The target was an HTH cro/C1-type domain-containing protein from the Terrabacteria group.

Target sequence: MKTIRELRLEQEWTQFELALKVGVHPQAVYLWESGRRMPLVPQIRKLGQVFGLCSDEIALVEPTPSRQRVTRRAGRDRSPVDAPHDRQSGDSGDAEM

Starting minibinder sequence: SPALEAIAKLSPETRALYISSVRFFLELERAGAKGSELFLEGRRSIKRDPLLRAFYRIIKANQ

Computed backbone of the complex, before any changes:
Amino acid sequence: MKTIRELRLEQEWTQFELALKVGVHPQAVYLWESGRRMPLVPQIRKLGQVFGLCSDEIALVEPTPSRQRVTRRAGRDRSPVDAPHDRQSGDSGDAEM
Amino acid sequence: SPALEAIAKLSPETRALYISSVRFFLELERAGAKGSELFLEGRRSIKRDPLLRAFYRIIKANQ
Repeated sequence: MKTIRELRLEQEWTQFELALKVGVHPQAVYLWESGRRMPLVPQIRKLGQVFGLCSDEIALVEPTPSRQRVTRRAGRDRSPVDAPHDRQSGDSGDAEM
Repeated sequence: SPALEAIAKLSPETRALYISSVRFFLELERAGAKGSELFLEGRRSIKRDPLLRAFYRIIKANQ
């Protein structure tokens, strides 16, 4: 099982190019690959179509709320205005599974 | 022009994605994120994708 990043790099695609193929903002691909966001179920299905895989064959990086350096708390959660650019249209519930 | 013709064939949703992608790249540039992986990938994409390049030129011209 390969991650989104591994699959993308095998195709020699940039994160911007994968984003266009999936139909998402390029920041979403960045956040998926860094483990800061889970793709939504429709996005996972589209990734399967793009890579020619069943959607359950894609290894997803689980989000970690604690991505801080050792001296700083990750006091920022993902719901406030402090991270507005990582929102996608309306389907936040599915990304937590 | 061939680029403008290709843009006219895009769905409104796809056109909006190209526009937001280019605007995001320009935001990374203005924010001083030029060393970031995401900026470098965006620059590479604009250099090699004629549609991204066309949107980049249009958006730059309208700033």

Nothing was measured in a laboratory: every structure and every outcome was a computational prediction.

## Trial 1: S21N+L38F

Binder S21, in helix 2, lay against target F16 and P26, while L38, in helix 3, touched target Q15, F16 and Y30. The predicted binding call for S21N+L38F was a loss, and the starting design remained the parent.

In a shifted pose, N21 hydrogen-bonded to the target's F16 backbone and traded P26 for L20, while F38 traded target Q15 for P26. Binder L17 and R44 lost target V24 and T14, respectively. Extra bulk may have displaced the binder, though neither edit was tested alone.

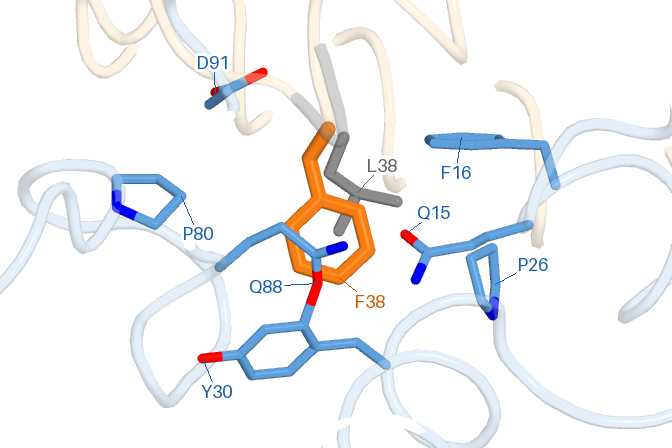
L38F is shown with the old binder laid onto the new pose, the old side chain gray, the new one orange, and target residues including Q15, F16, P26 and Y30 blue. The close-ups each come from a single predicted structure, whose polar contacts are dashed; only those that persist from model to model count as bonds in the text.

## Trial 2: E41D

Binder E41, in helix 3, formed a salt bridge with target R8, touched T14 and hydrogen-bonded to the Q15 backbone. With E41D, predicted affinity improved over the parent, and the edit was carried forward.

D41 kept the T14 and Q15 contacts and touched target F16, which binder L38 released. The salt bridge disappeared. Aspartate is one methylene shorter than glutamate, which suggested that a close fit mattered more here than reach.

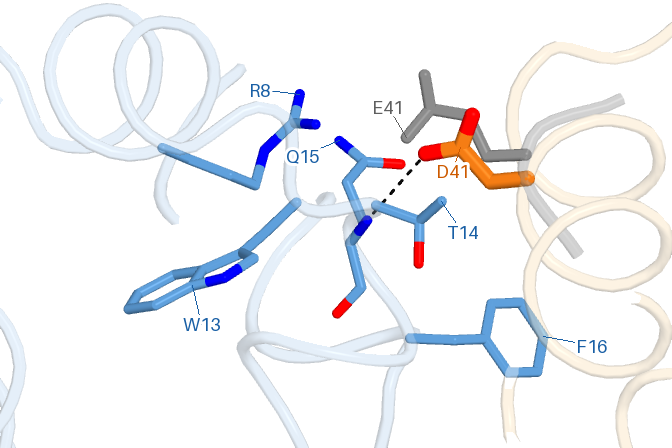
E41D is shown with target R8, W13, T14, Q15 and F16.

## Trial 3: E29R

Binder E29, in helix 2, had no consistent target contact. When E29R was introduced into the parent, modelled binding improved, and this variant became the parent.

R29 also lacked a steady partner, but the pose moved: binder L38 gained contacts with target Q15 and F16, and D41 formed a salt bridge with target R8. The charge reversal may have acted indirectly, perhaps by easing repulsion from the target's acidic tail.

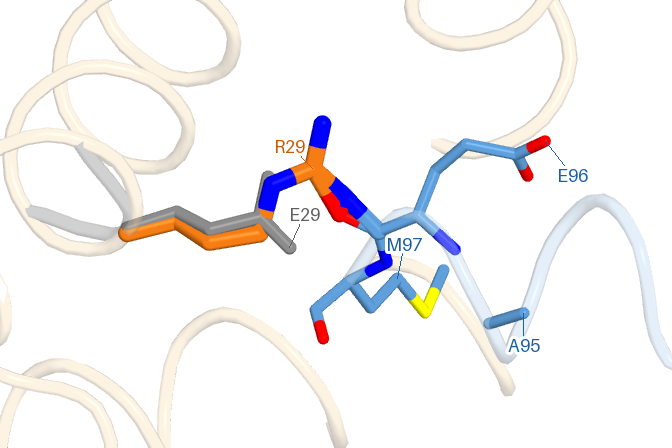
E29R is shown near target A95, E96 and M97, with the old binder laid onto the new pose.

## Trial 4: K34E+D41E

Binder K34 lay in a loop without a regular partner, whereas D41 paired with target R8 and touched T14. The computed binding call for K34E+D41E was a loss, so both edits were dropped.

E34 found no partner. E41 kept both contacts and added a hydrogen bond to the target's Q15 backbone, but the pose changed and binder L17 lost target L20. The result agreed with the earlier preference for a shorter residue 41, although K34E may have contributed.

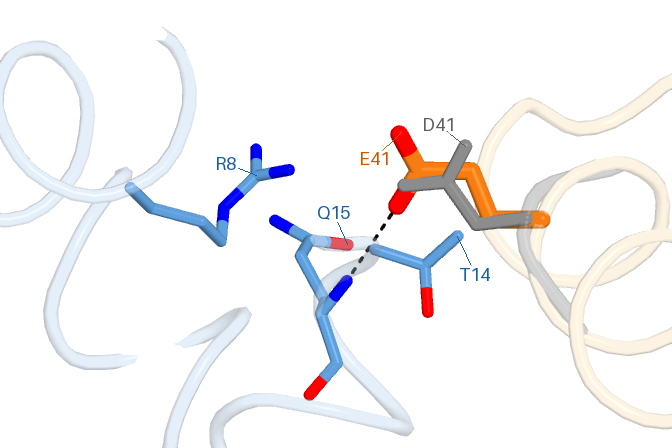
D41E is shown with target R8, T14 and Q15.

## Trial 5: S36D+D41T

Binder loop residue S36 made no lasting contact, and D41 engaged target R8 and T14. With S36D+D41T, predicted affinity diminished greatly, and the parent was kept.

In the altered pose, D36 touched target P80, while T41 retained only T14. Losing the salt bridge, placing a branched side chain at position 41 or adding charge to the loop could each have been costly; the paired edits left the cause unresolved.

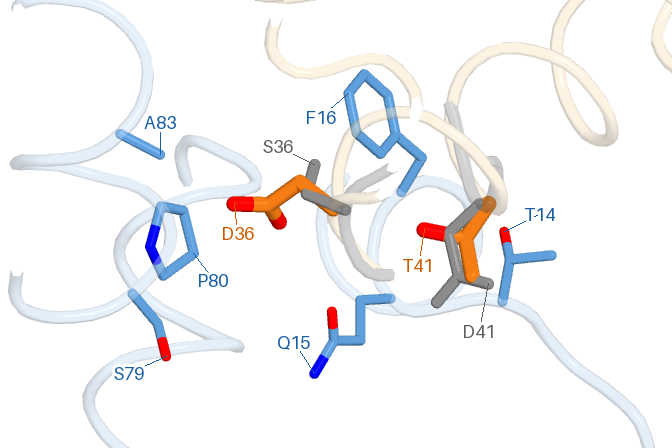
S36D+D41T is shown with target residues including T14, Q15, F16 and P80, with the old binder laid onto the new pose.

## Trial 6: K47R

Binder K47, in helix 3, had no persistent target contact. When K47R was introduced, predicted binding was essentially unchanged, and the edit was not adopted.

The binder repositioned, and R47 touched target M97 and hydrogen-bonded to its backbone. M97 ends the chain and was probably mobile, so holding it may have offered little.

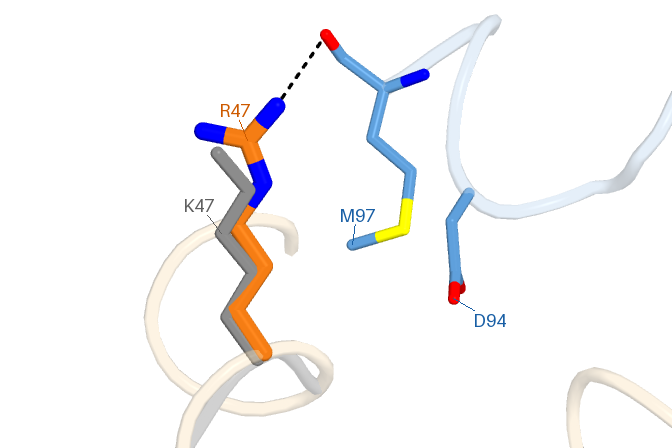
K47R is shown near target D94 and M97, with the old binder laid onto the new pose.

## Trial 7: L40V

Binder L40, also in helix 3, did not steadily engage the target. The modelled binding call for L40V was no change, and the parent stood.

V40 was likewise unengaged. As the pose adjusted, binder E37 gained a salt bridge with target R8 and binder L38 lost target F16, changes that may have offset each other.

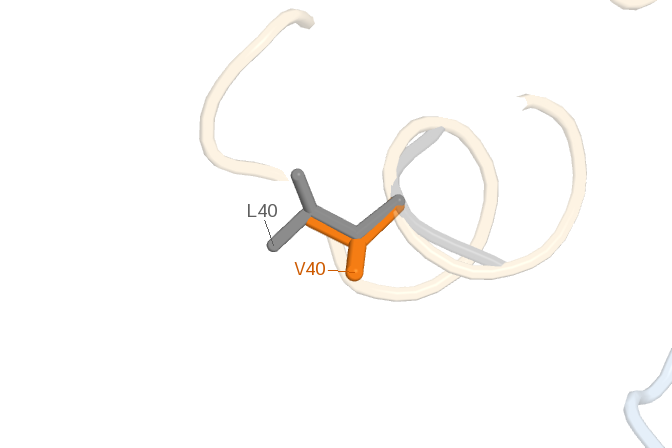
L40V is shown with the old binder laid onto the new pose and no target residue near enough to draw.

## Trial 8: R48K

Binder R48, in helix 3, hydrogen-bonded to the backbone of target E12 and formed a salt bridge with target E17. With R48K, predicted affinity stayed near that of the parent, which kept R48.

K48 reproduced both interactions, suggesting that either long, positive side chain could serve. In the shifted pose, binder D41 exchanged its salt bridge with target R8 for contacts with Q15 and the F16 backbone.

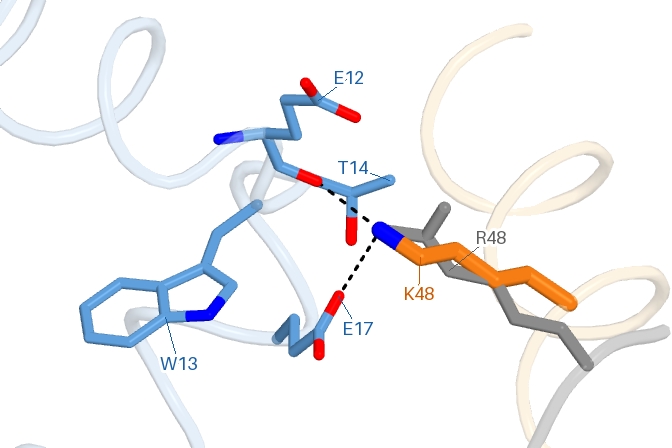
R48K is shown with target E12, W13, T14 and E17.

## Trial 9: F39Y

Binder F39, in helix 3, had no stable partner on the target. Introducing F39Y left computed binding essentially unchanged, so the edit was set aside.

The pose moved, and Y39, with its added hydroxyl, hydrogen-bonded to target D94. Binder F25 and R29 also reached D94, the latter through a salt bridge. Again, extra contacts with the tail appeared to be worth little.

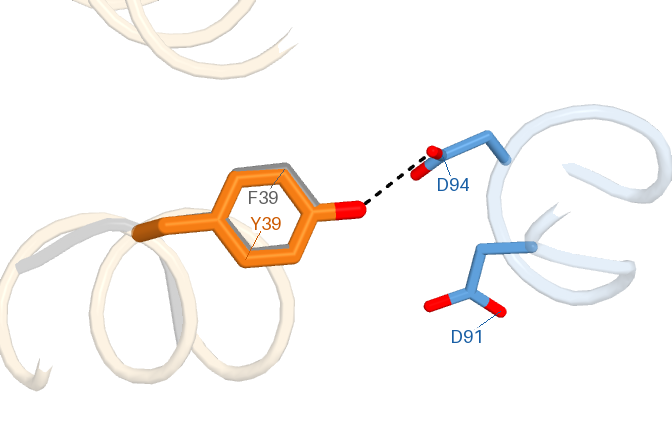
F39Y is shown near target D91 and D94, with the old binder laid onto the new pose.

## Trial 10: G32S+E37D

Binder G32 sat in a loop without a regular contact, while E37, in helix 3, formed a salt bridge with target R5. The predicted binding call for G32S+E37D was no change, and neither edit was kept.

In a new pose, S32 hydrogen-bonded to the target's H85 backbone, and binder E27 and L28 met target V81. D37 lost target R5, and D41 lost target R8. The new contacts may have balanced the missing salt bridges, or neither set mattered much.

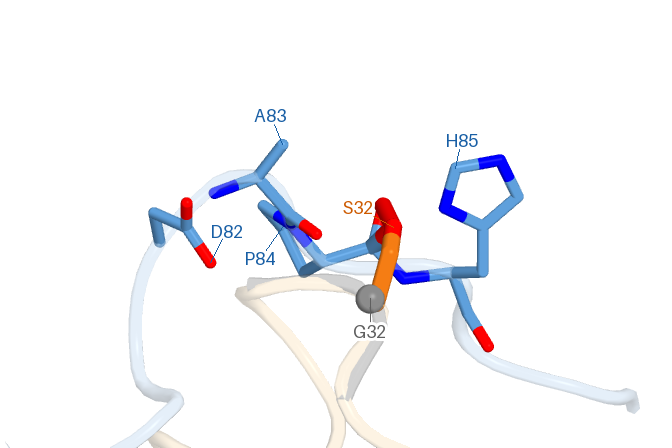
G32S is shown near target D82, A83, P84 and H85, with the old binder laid onto the new pose.

## Trial 11: Y56E

Binder Y56, in helix 4, made no sustained target contact. With Y56E, modelled affinity diminished versus the parent, and the edit was discarded.

E56 made none either, but the pose shifted and binder D41 lost its salt bridge with target R8. Direct contacts did not explain the loss; replacing an aromatic ring with a charge may have disturbed the binder's own packing.

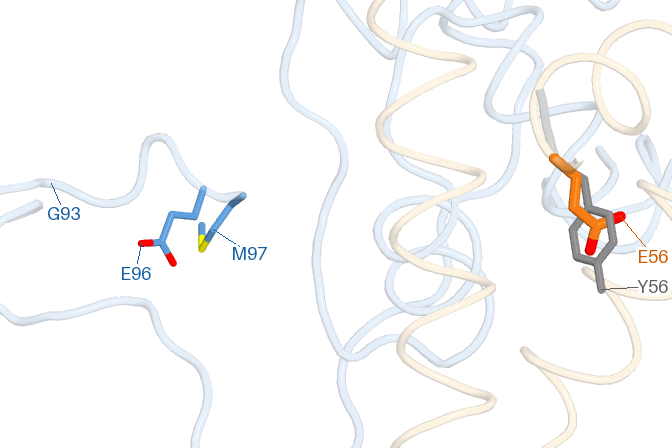
Y56E is shown near target G93, E96 and M97.

## Trial 12: D41S+S45Q

Binder D41 contacted target R8 and T14, and S45, one turn further along helix 3, hydrogen-bonded to T14. When D41S+S45Q was introduced, predicted binding improved, and both edits entered the parent.

S41 hydrogen-bonded to the backbones of target Q15 and F16. Q45 kept the T14 bond and also rested against target F16 and E17. As the binder resettled, its E37 took over the salt bridge with R8 and touched Q15. Serine plausibly suited the exposed backbone at the start of a target helix while glutamine covered more surface, but their contributions were not separated.

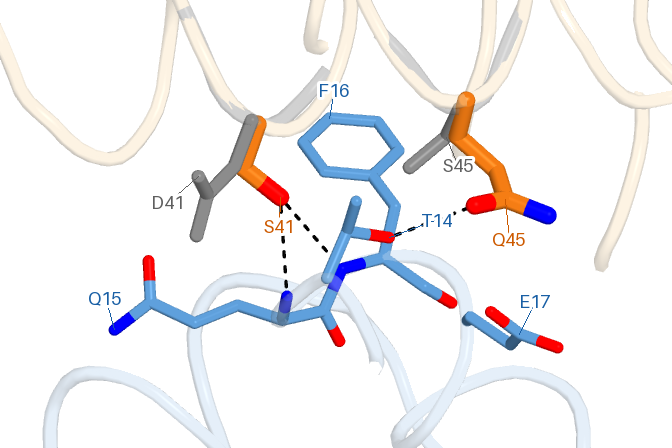
D41S+S45Q is shown with target T14, Q15, F16 and E17, with the old binder laid onto the new pose.

## Trial 13: L17V+Q45M

Binder L17, in helix 2, covered target L20, G23 and V24, and Q45 engaged target T14, F16 and E17. The computed binding call for L17V+Q45M was a large loss, leaving the parent in place.

No reliable pose emerged. Valine has less reach than leucine, and methionine lacks glutamine's hydrogen-bonding amide, so either edit could have been responsible.

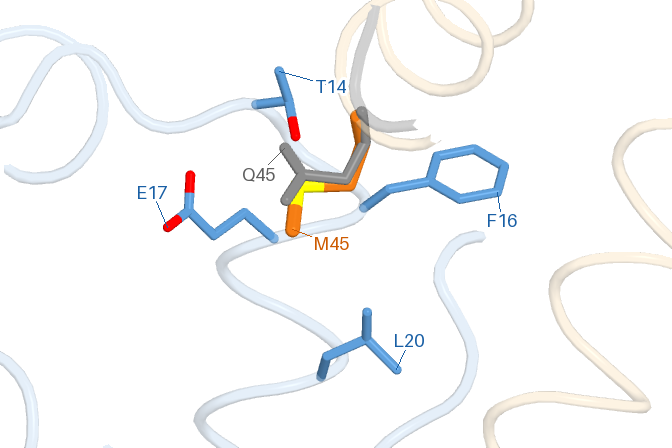
Q45M is shown with target T14, F16, E17 and L20, with the variant laid onto the parent's pose.

## Trial 14: Q45Y

Binder Q45, which hydrogen-bonded to target T14 and lay against F16 and E17, was next edited alone. With Q45Y, predicted affinity fell sharply, and glutamine was retained.

The variant could not be placed with confidence. Since serine and glutamine had both bonded to T14, a rigid aromatic ring was probably too bulky, or held its hydroxyl too far away.

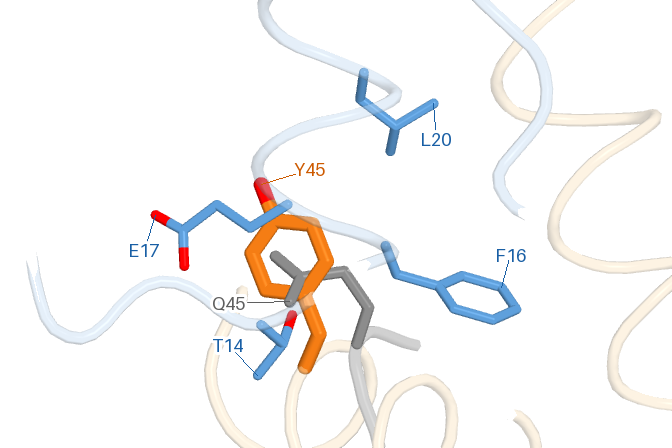
Q45Y is shown with target T14, F16, E17 and L20.

## Trial 15: G42M

Binder G42, in helix 3, only grazed target F16. When G42M was introduced, modelled binding was greatly weakened, and the edit was rejected.

The resulting pose was too uncertain to assign contacts. Glycine, having no side chain, probably left room for the F16 ring that methionine took away. A residue with little contact can still be hard to replace.

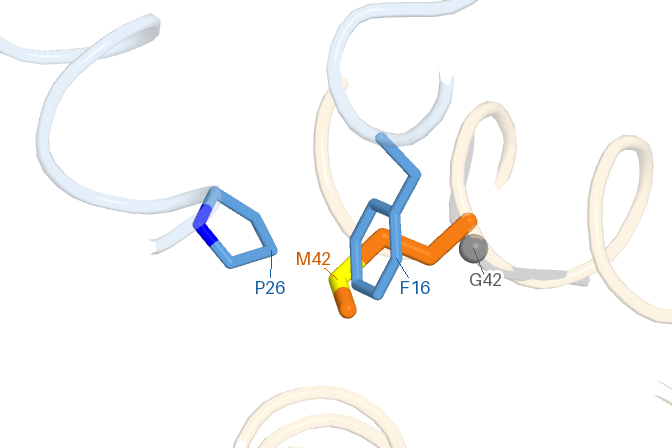
G42M is shown with target F16 and P26, with the variant laid onto the parent's pose.

## Trial 16: S41M

Binder S41 hydrogen-bonded to the target backbone at Q15 and F16. The predicted binding call for S41M was a large loss, so serine stayed.

No dependable pose was obtained. Methionine offered no hydroxyl or carboxylate for the target backbone, and its length may also have prevented a close approach.

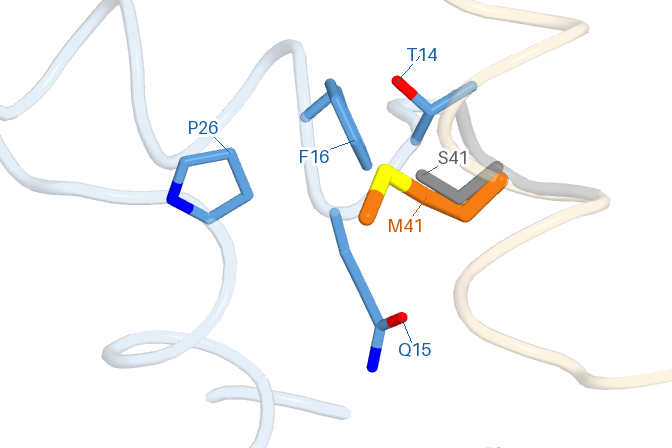
S41M is shown with target T14, Q15, F16 and P26, with the variant laid onto the parent's pose.

## Trial 17: L40T

Binder L40 still had no regular target partner. With L40T, computed affinity was about the same as the parent's, and the edit was not taken up.

T40 had no partner either, although the pose moved and binder L28 reached target V81. Together with L40V, this suggested that position 40 tolerated smaller side chains.

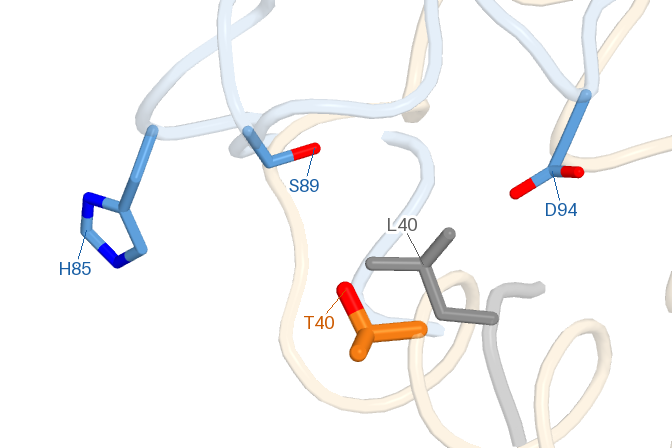
L40T is shown near target H85, S89 and D94.

## The final design

The best design came from trial 12. It differed from the start by E29R+E41S+S45Q, had a confidently modelled interface and was predicted to bind far better.

Final sequence: SPALEAIAKLSPETRALYISSVRFFLELRRAGAKGSELFLSGRRQIKRDPLLRAFYRIIKANQ

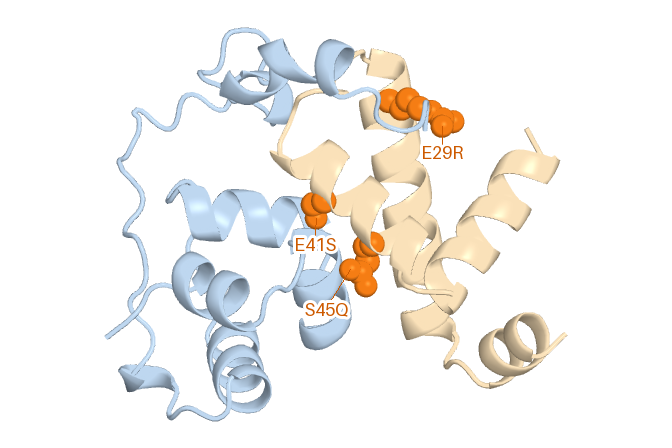
The whole final complex is shown with the target pale blue, the binder pale orange and the side chains that differ from the start as orange spheres.

## What the target wanted

The predictions favored a close fit between binder helix 3 and target T14, Q15, F16 and E17. The preferred combination was a small hydrogen-bonding serine at binder position 41, glycine at 42 and a flexible, polar glutamine at 45. Complementary charges flanked this center: binder E37 faced target R5 and R8, and arginine or lysine at 48 faced target E17. Arginine was preferred to glutamate at binder position 29, possibly for indirect reasons.

Hydrophobic binder residues L17, Y18, F24, F25, L38 and L52, with the small S21, covered the target surface around F16, L20, P26 and Y30, although none was tested alone.

The predictions argued against methionine at binder positions 41 and 42, tyrosine at 45 and glutamate at 56 and, less certainly, against enlarging 21 and 38 or shortening 17. Added contacts with the target's tail brought no predicted gain in themselves, so the priority was a snug, hydrogen-bonded fit that left room for target F16.